The target is a DUF3347 domain-containing protein from Bacteroidota.

Target sequence: MKNLKISIAAMLLLVSLTNAQEKEKMNHDHSKMNMDGMGNNTMLMAPEFNSQQLAVSYEHYIMIKTALVSSDSNEAKKEAKLLTASLKEVKGAETASNAAKIIENTEDLKSQRIAFSELSDAMAVLVKGNLKSGMIYKDFCPMALGGGAYWLSSEKEILNPYLGDKMLKCGNTESIIK

Starting binder sequence: GDEDPFAEDFDIKSEEDYQAKLRVLERNKEQVLKRLRNSGDEDEREGAEEAEENMDEFREEFQAYAERRLRELAQ

All structures and binding outcomes here are computed predictions, untested by experiment.

What happens on changing the binder's glutamate 52 to leucine, in helix 3? The variant is predicted to bind more weakly than the parent, the best design so far, and is dropped. Glu52 has no steady target contact, yet the variant cannot be placed reliably, so contacts offer no explanation.

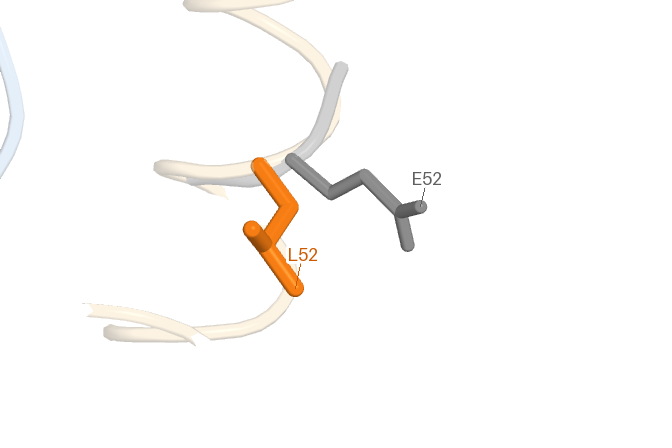
Glutamate 52 to leucine, with the old side chain gray and the new one orange; target residues would be blue, but none is near enough. These views use one predicted model apiece and draw its polar contacts as dashes; the text counts only contacts that most of the models share.

What about aspartate 9 to glutamate in helix 1, with glutamate 44 to phenylalanine in helix 3? Predicted binding is far weaker, and the parent stays. Asp9 only grazes the target, whereas Glu44 rests against target Ser175 and Ile176 and hydrogen-bonds to the latter's backbone. Phenylalanine's ring cannot make that bond, but with no dependable pose, neither edit can be singled out.

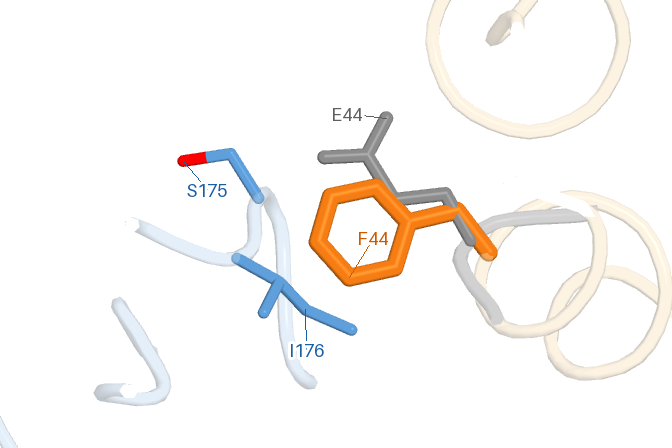
Glutamate 44 to phenylalanine, beside target Ser175 and Ile176.

How does glutamate 44 to aspartate fare alone? It is predicted to bind more weakly and is discarded. The model finds no trustworthy pose. Aspartate keeps the charge but is one carbon shorter, suggesting that reaching the target's Ile176 backbone takes glutamate's length.

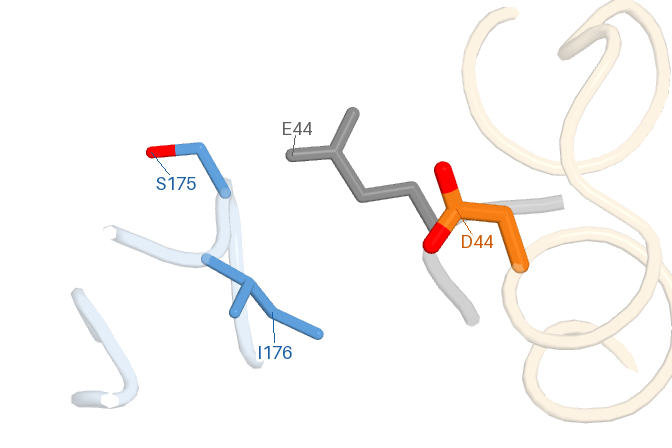
Glutamate 44 to aspartate, beside target Ser175 and Ile176.

What does glutamate 50 to aspartate do, also in helix 3? This design is predicted to bind more tightly and becomes the parent. Either acid forms a salt bridge with target Lys156. Elsewhere, binder Asn28 gains a hydrogen bond to target Asn172, while binder Leu25 leaves target Pro142, among other adjustments. The shorter bridge may seat the binder more favorably.

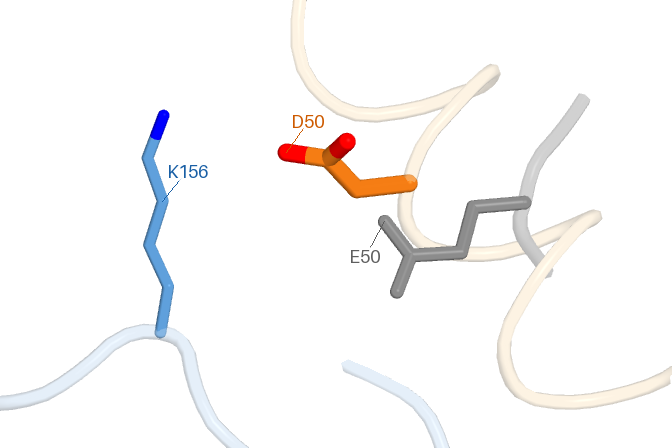
Glutamate 50 to aspartate, with target Lys156.

What follows from phenylalanine 6 to glutamate, in helix 1? Predicted binding tightens, and the edit is carried forward. Phe6 lies against target Met167; in a shifted pose, Glu6 forms a salt bridge with target Lys110 and leans on Tyr162 and Leu163. Binder Tyr65 now meets Met167. An acid plausibly suits this positively charged neighborhood, though the shift may also contribute.

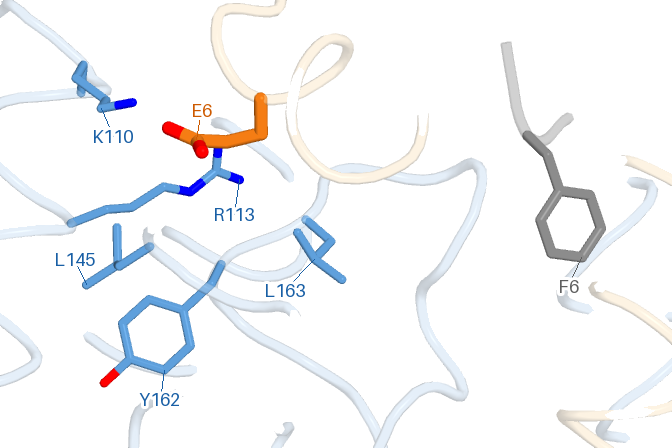
Phenylalanine 6 to glutamate, near target Lys110, Arg113, Tyr162 and Leu163.

What if aspartate 9 to glutamate is paired with aspartate 50 to isoleucine? The pair is predicted to bind far more weakly, and neither edit is kept. In the parent, Asp9 touches target Leu163 and Asp50 pairs with target Lys156. The variant's placement is uncertain. Isoleucine cannot form a salt bridge, a plausible cost, but the other edit may share responsibility.

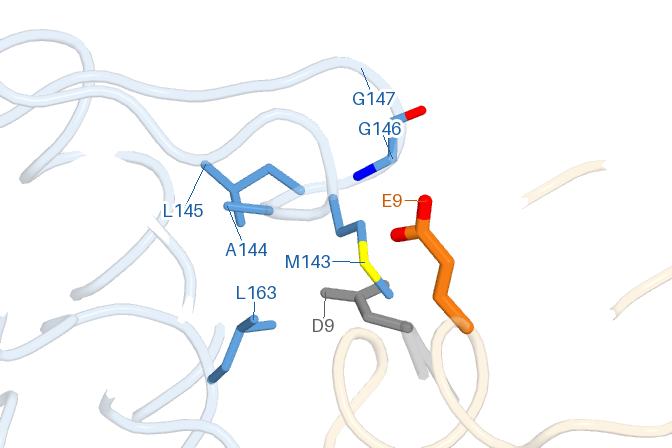
Aspartate 9 to glutamate, near target Met143, Leu145 and Leu163.

How about leucine 25 to phenylalanine in helix 2, plus glycine 47 to glutamate in helix 3? Predicted binding is about the same, so the parent remains. Both side chains at 25 contact target Met143. Glu47 touches and hydrogen-bonds to target Thr173, where glycine had no steady contact, but the pose shifts and binder Pro5 leaves target Leu109. Gains and losses may cancel.

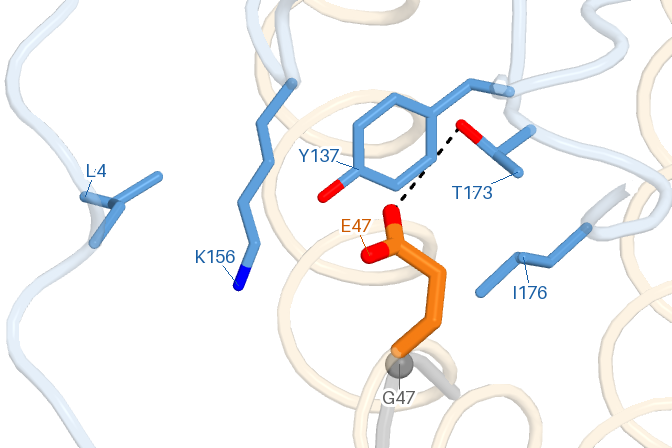
Glycine 47 to glutamate, near target Lys156, Thr173 and Ile176.

What comes of leucine 36 to phenylalanine, in helix 2? The variant is predicted to bind more weakly and is set aside. The ring presses against target Thr173 and Glu174, which leucine only brushes. However, binder Val32 loses contact with target Asn172, and binder Glu44 with target Ser175. The added bulk may push its neighbors off this polar strand.

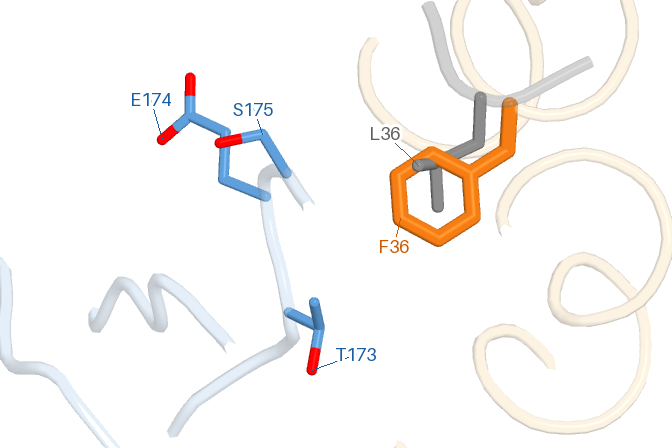
Leucine 36 to phenylalanine, beside target Thr173, Glu174 and Ser175.

What is the effect of methionine 55 to glutamine, in helix 3? Predicted binding hardly changes, and the edit is not retained. Glutamine, similar in length but polar, sits against target Asn172 as methionine does. A new salt bridge from binder Glu6 to target Arg113 brings no evident benefit.

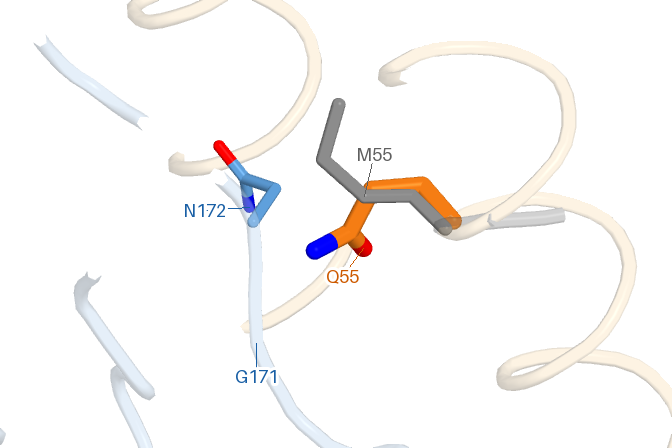
Methionine 55 to glutamine, beside target Gly171 and Asn172.

What about glutamate 44 to methionine with asparagine 54 to valine, both in helix 3? Far weaker binding is predicted, so both are dropped. No reliable pose emerges. Asn54 only skims target Ile158, while Glu44 supplies the hydrogen bond to the target's Ile176 backbone. Methionine has the length but lacks the carboxylate, a possible cause, although valine's share is unknown.

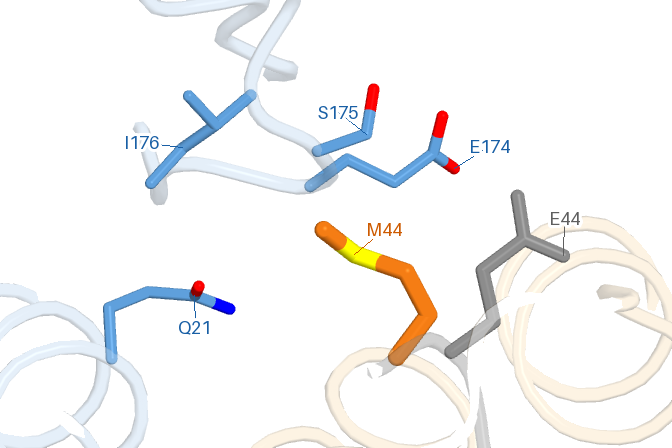
Glutamate 44 to methionine, near target Glu174, Ser175 and Ile176.

How does phenylalanine 58 to histidine fare, in helix 3? It is predicted to bind more weakly, leaving the parent in place. Phe58 nestles against target Met167, Lys169 and Cys170. Histidine keeps the latter two but loses Met167, and the pose shifts. A smaller, more polar ring probably covers this hydrophobic patch less well.

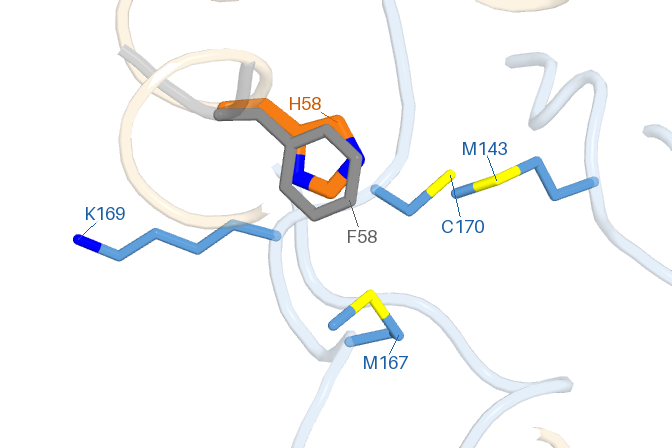
Phenylalanine 58 to histidine, among target Met143, Met167, Lys169 and Cys170.

What happens with aspartate 2 to asparagine, in the opening loop, and methionine 55 to histidine? Together they are predicted to bind more tightly, giving a new parent. Position 2 has no steady contact in either form, and His55 touches target Asn172 more lightly than methionine does. Binder Asn28 and Val32 also lose contacts with Asn172. These changes do not explain the gain, and neither edit can take sole credit.

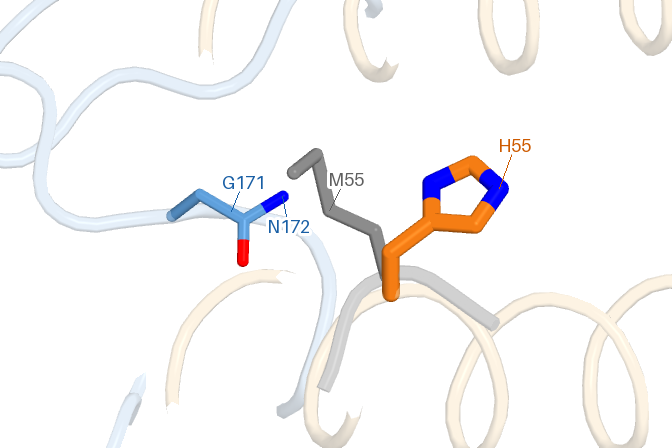
Methionine 55 to histidine, beside target Gly171 and Asn172.

What does alanine 64 to glutamate do, in helix 3? Predicted binding stays level, and the parent stands. Neither residue makes steady contact with the target, so the added charge apparently has no partner there.

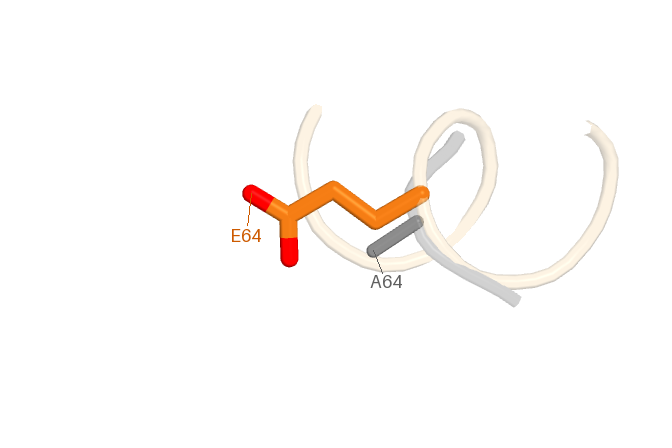
Alanine 64 to glutamate, with no target residue close enough to draw.

And asparagine 28 to threonine, in helix 2? The variant is predicted to bind about as tightly as the parent and is not adopted. Both residues lie against target Phe140 and Pro142, suggesting that either small polar side chain fills the space.

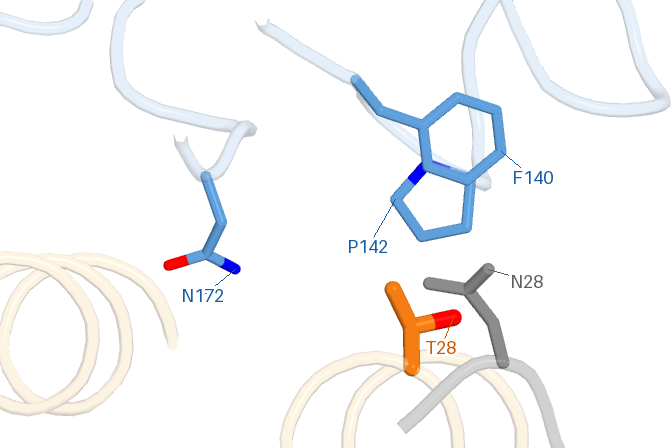
Asparagine 28 to threonine, near target Phe140, Pro142 and Asn172.

What results from glutamate 6 to phenylalanine with alanine 7 to glycine, in helix 1? Predicted binding is little changed, and the parent is kept. Glu6, which in this parent simply rests on target Leu163, gives way to a ring that grazes Leu163, Gly164 and Met167. Gly7 loses alanine's contact with target Lys166, while binder Asp9 gains a hydrogen bond to the target's Leu145 backbone. Glutamate's earlier advantage at 6 thus seems to depend on context.

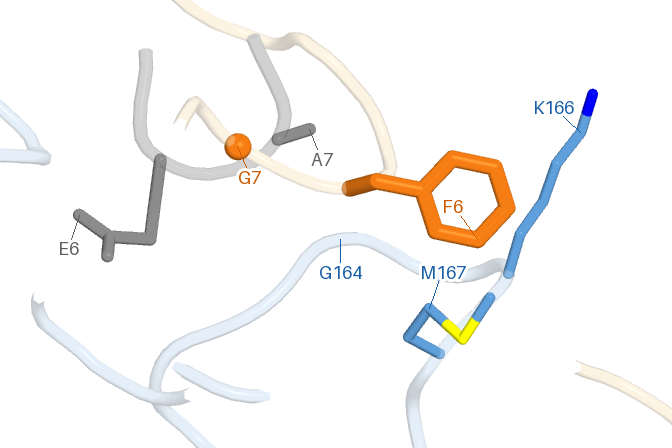
Glutamate 6 to phenylalanine and alanine 7 to glycine, near target Gly164, Lys166 and Met167.

What about aspartate 9 to serine with asparagine 54 to threonine? This pair is predicted to bind far more weakly and is discarded. Asp9 now forms a salt bridge with target Lys110, which short, neutral serine gives up. Thr54 settles against target Ile158, which asparagine only brushes. The lost charge pair is a plausible cause, but threonine may also contribute, since its branched side chain suits helices poorly.

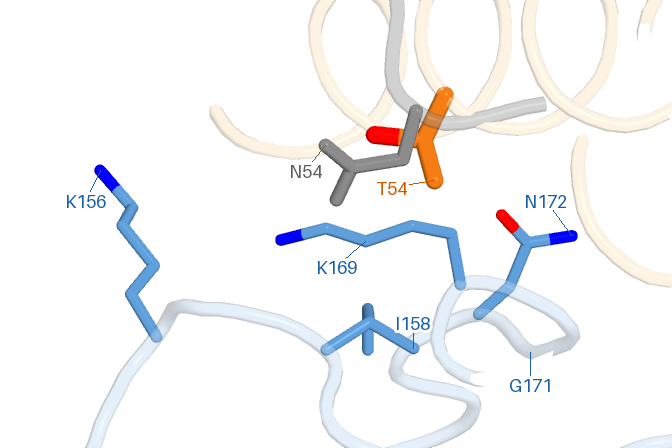
Asparagine 54 to threonine, near target Lys156, Ile158 and Asn172.

How does glutamate 52 to arginine fare? Predicted binding is essentially unchanged, and the parent stays. Neither residue holds a steady target contact. Given leucine's earlier result, this position may prefer a polar side chain whatever its charge.

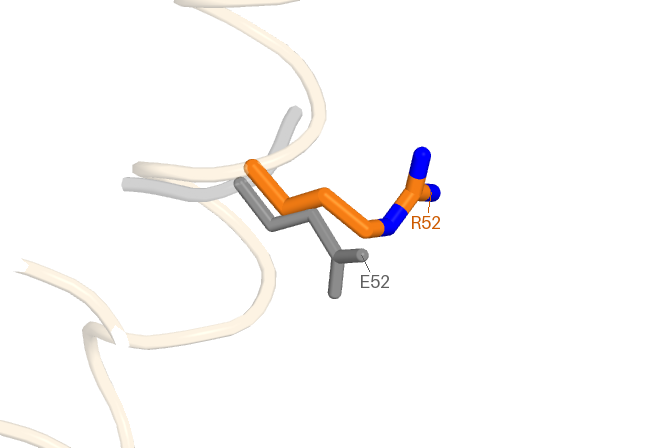
Glutamate 52 to arginine, with no target residue close enough to draw.

What comes of phenylalanine 10 to leucine, in helix 1? The predicted binding is comparable, and the edit is not kept. Leucine preserves the contact with target Met167 and trades Met143 for Leu163, so either hydrophobic residue seems to serve. New polar contacts elsewhere, including binder Glu6 with target Arg113, yield no net gain.

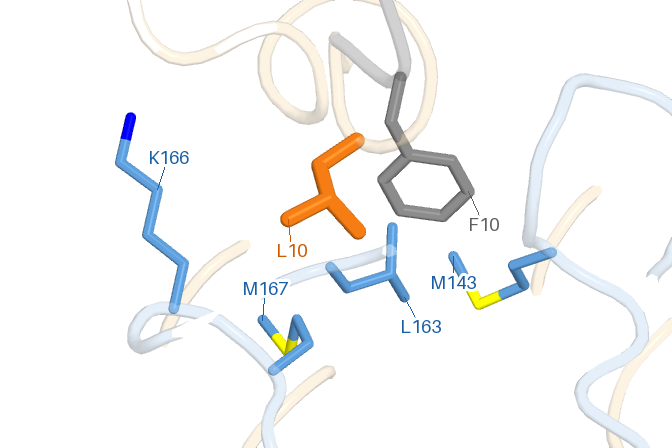
Phenylalanine 10 to leucine, among target Met143, Leu163, Lys166 and Met167.

The best design carries aspartate 2 to asparagine, phenylalanine 6 to glutamate, glutamate 50 to aspartate and methionine 55 to histidine. It is predicted to bind far more tightly than the start, with a confidently modelled interface.

Final binder sequence: GNEDPEAEDFDIKSEEDYQAKLRVLERNKEQVLKRLRNSGDEDEREGAEDAEENHDEFREEFQAYAERRLRELAQ

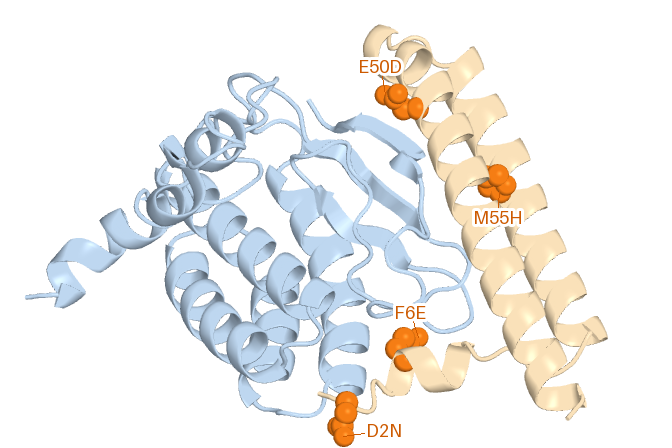
The final complex, with the target pale blue, the binder pale orange and side chains that differ from the start as orange spheres.

For this target, the predictions favor a hydrophobic patch supported by well-placed acids. Binder Phe10, Leu25, Phe58, Phe62 and Tyr65 cover the area around target Met143 and Met167. Leucine also serves at 10, but 58 prefers phenylalanine to histidine. Binder Asp4, Asp9 and Asp50 pair with target Arg113, Lys110 and Lys156, respectively, and binder Asp41 and Asp43 with target Lys178. Binder Arg35 and Glu44 hydrogen-bond to the target's backbone at Glu174 and Ile176.

Length matters as well as charge: the predictions favor glutamate at binder position 44 and aspartate at 50. They discourage a bulky ring at 36 and leucine at 52. They also suggest leaving Asp9 and Asn54 alone, although those positions are only ever edited alongside another.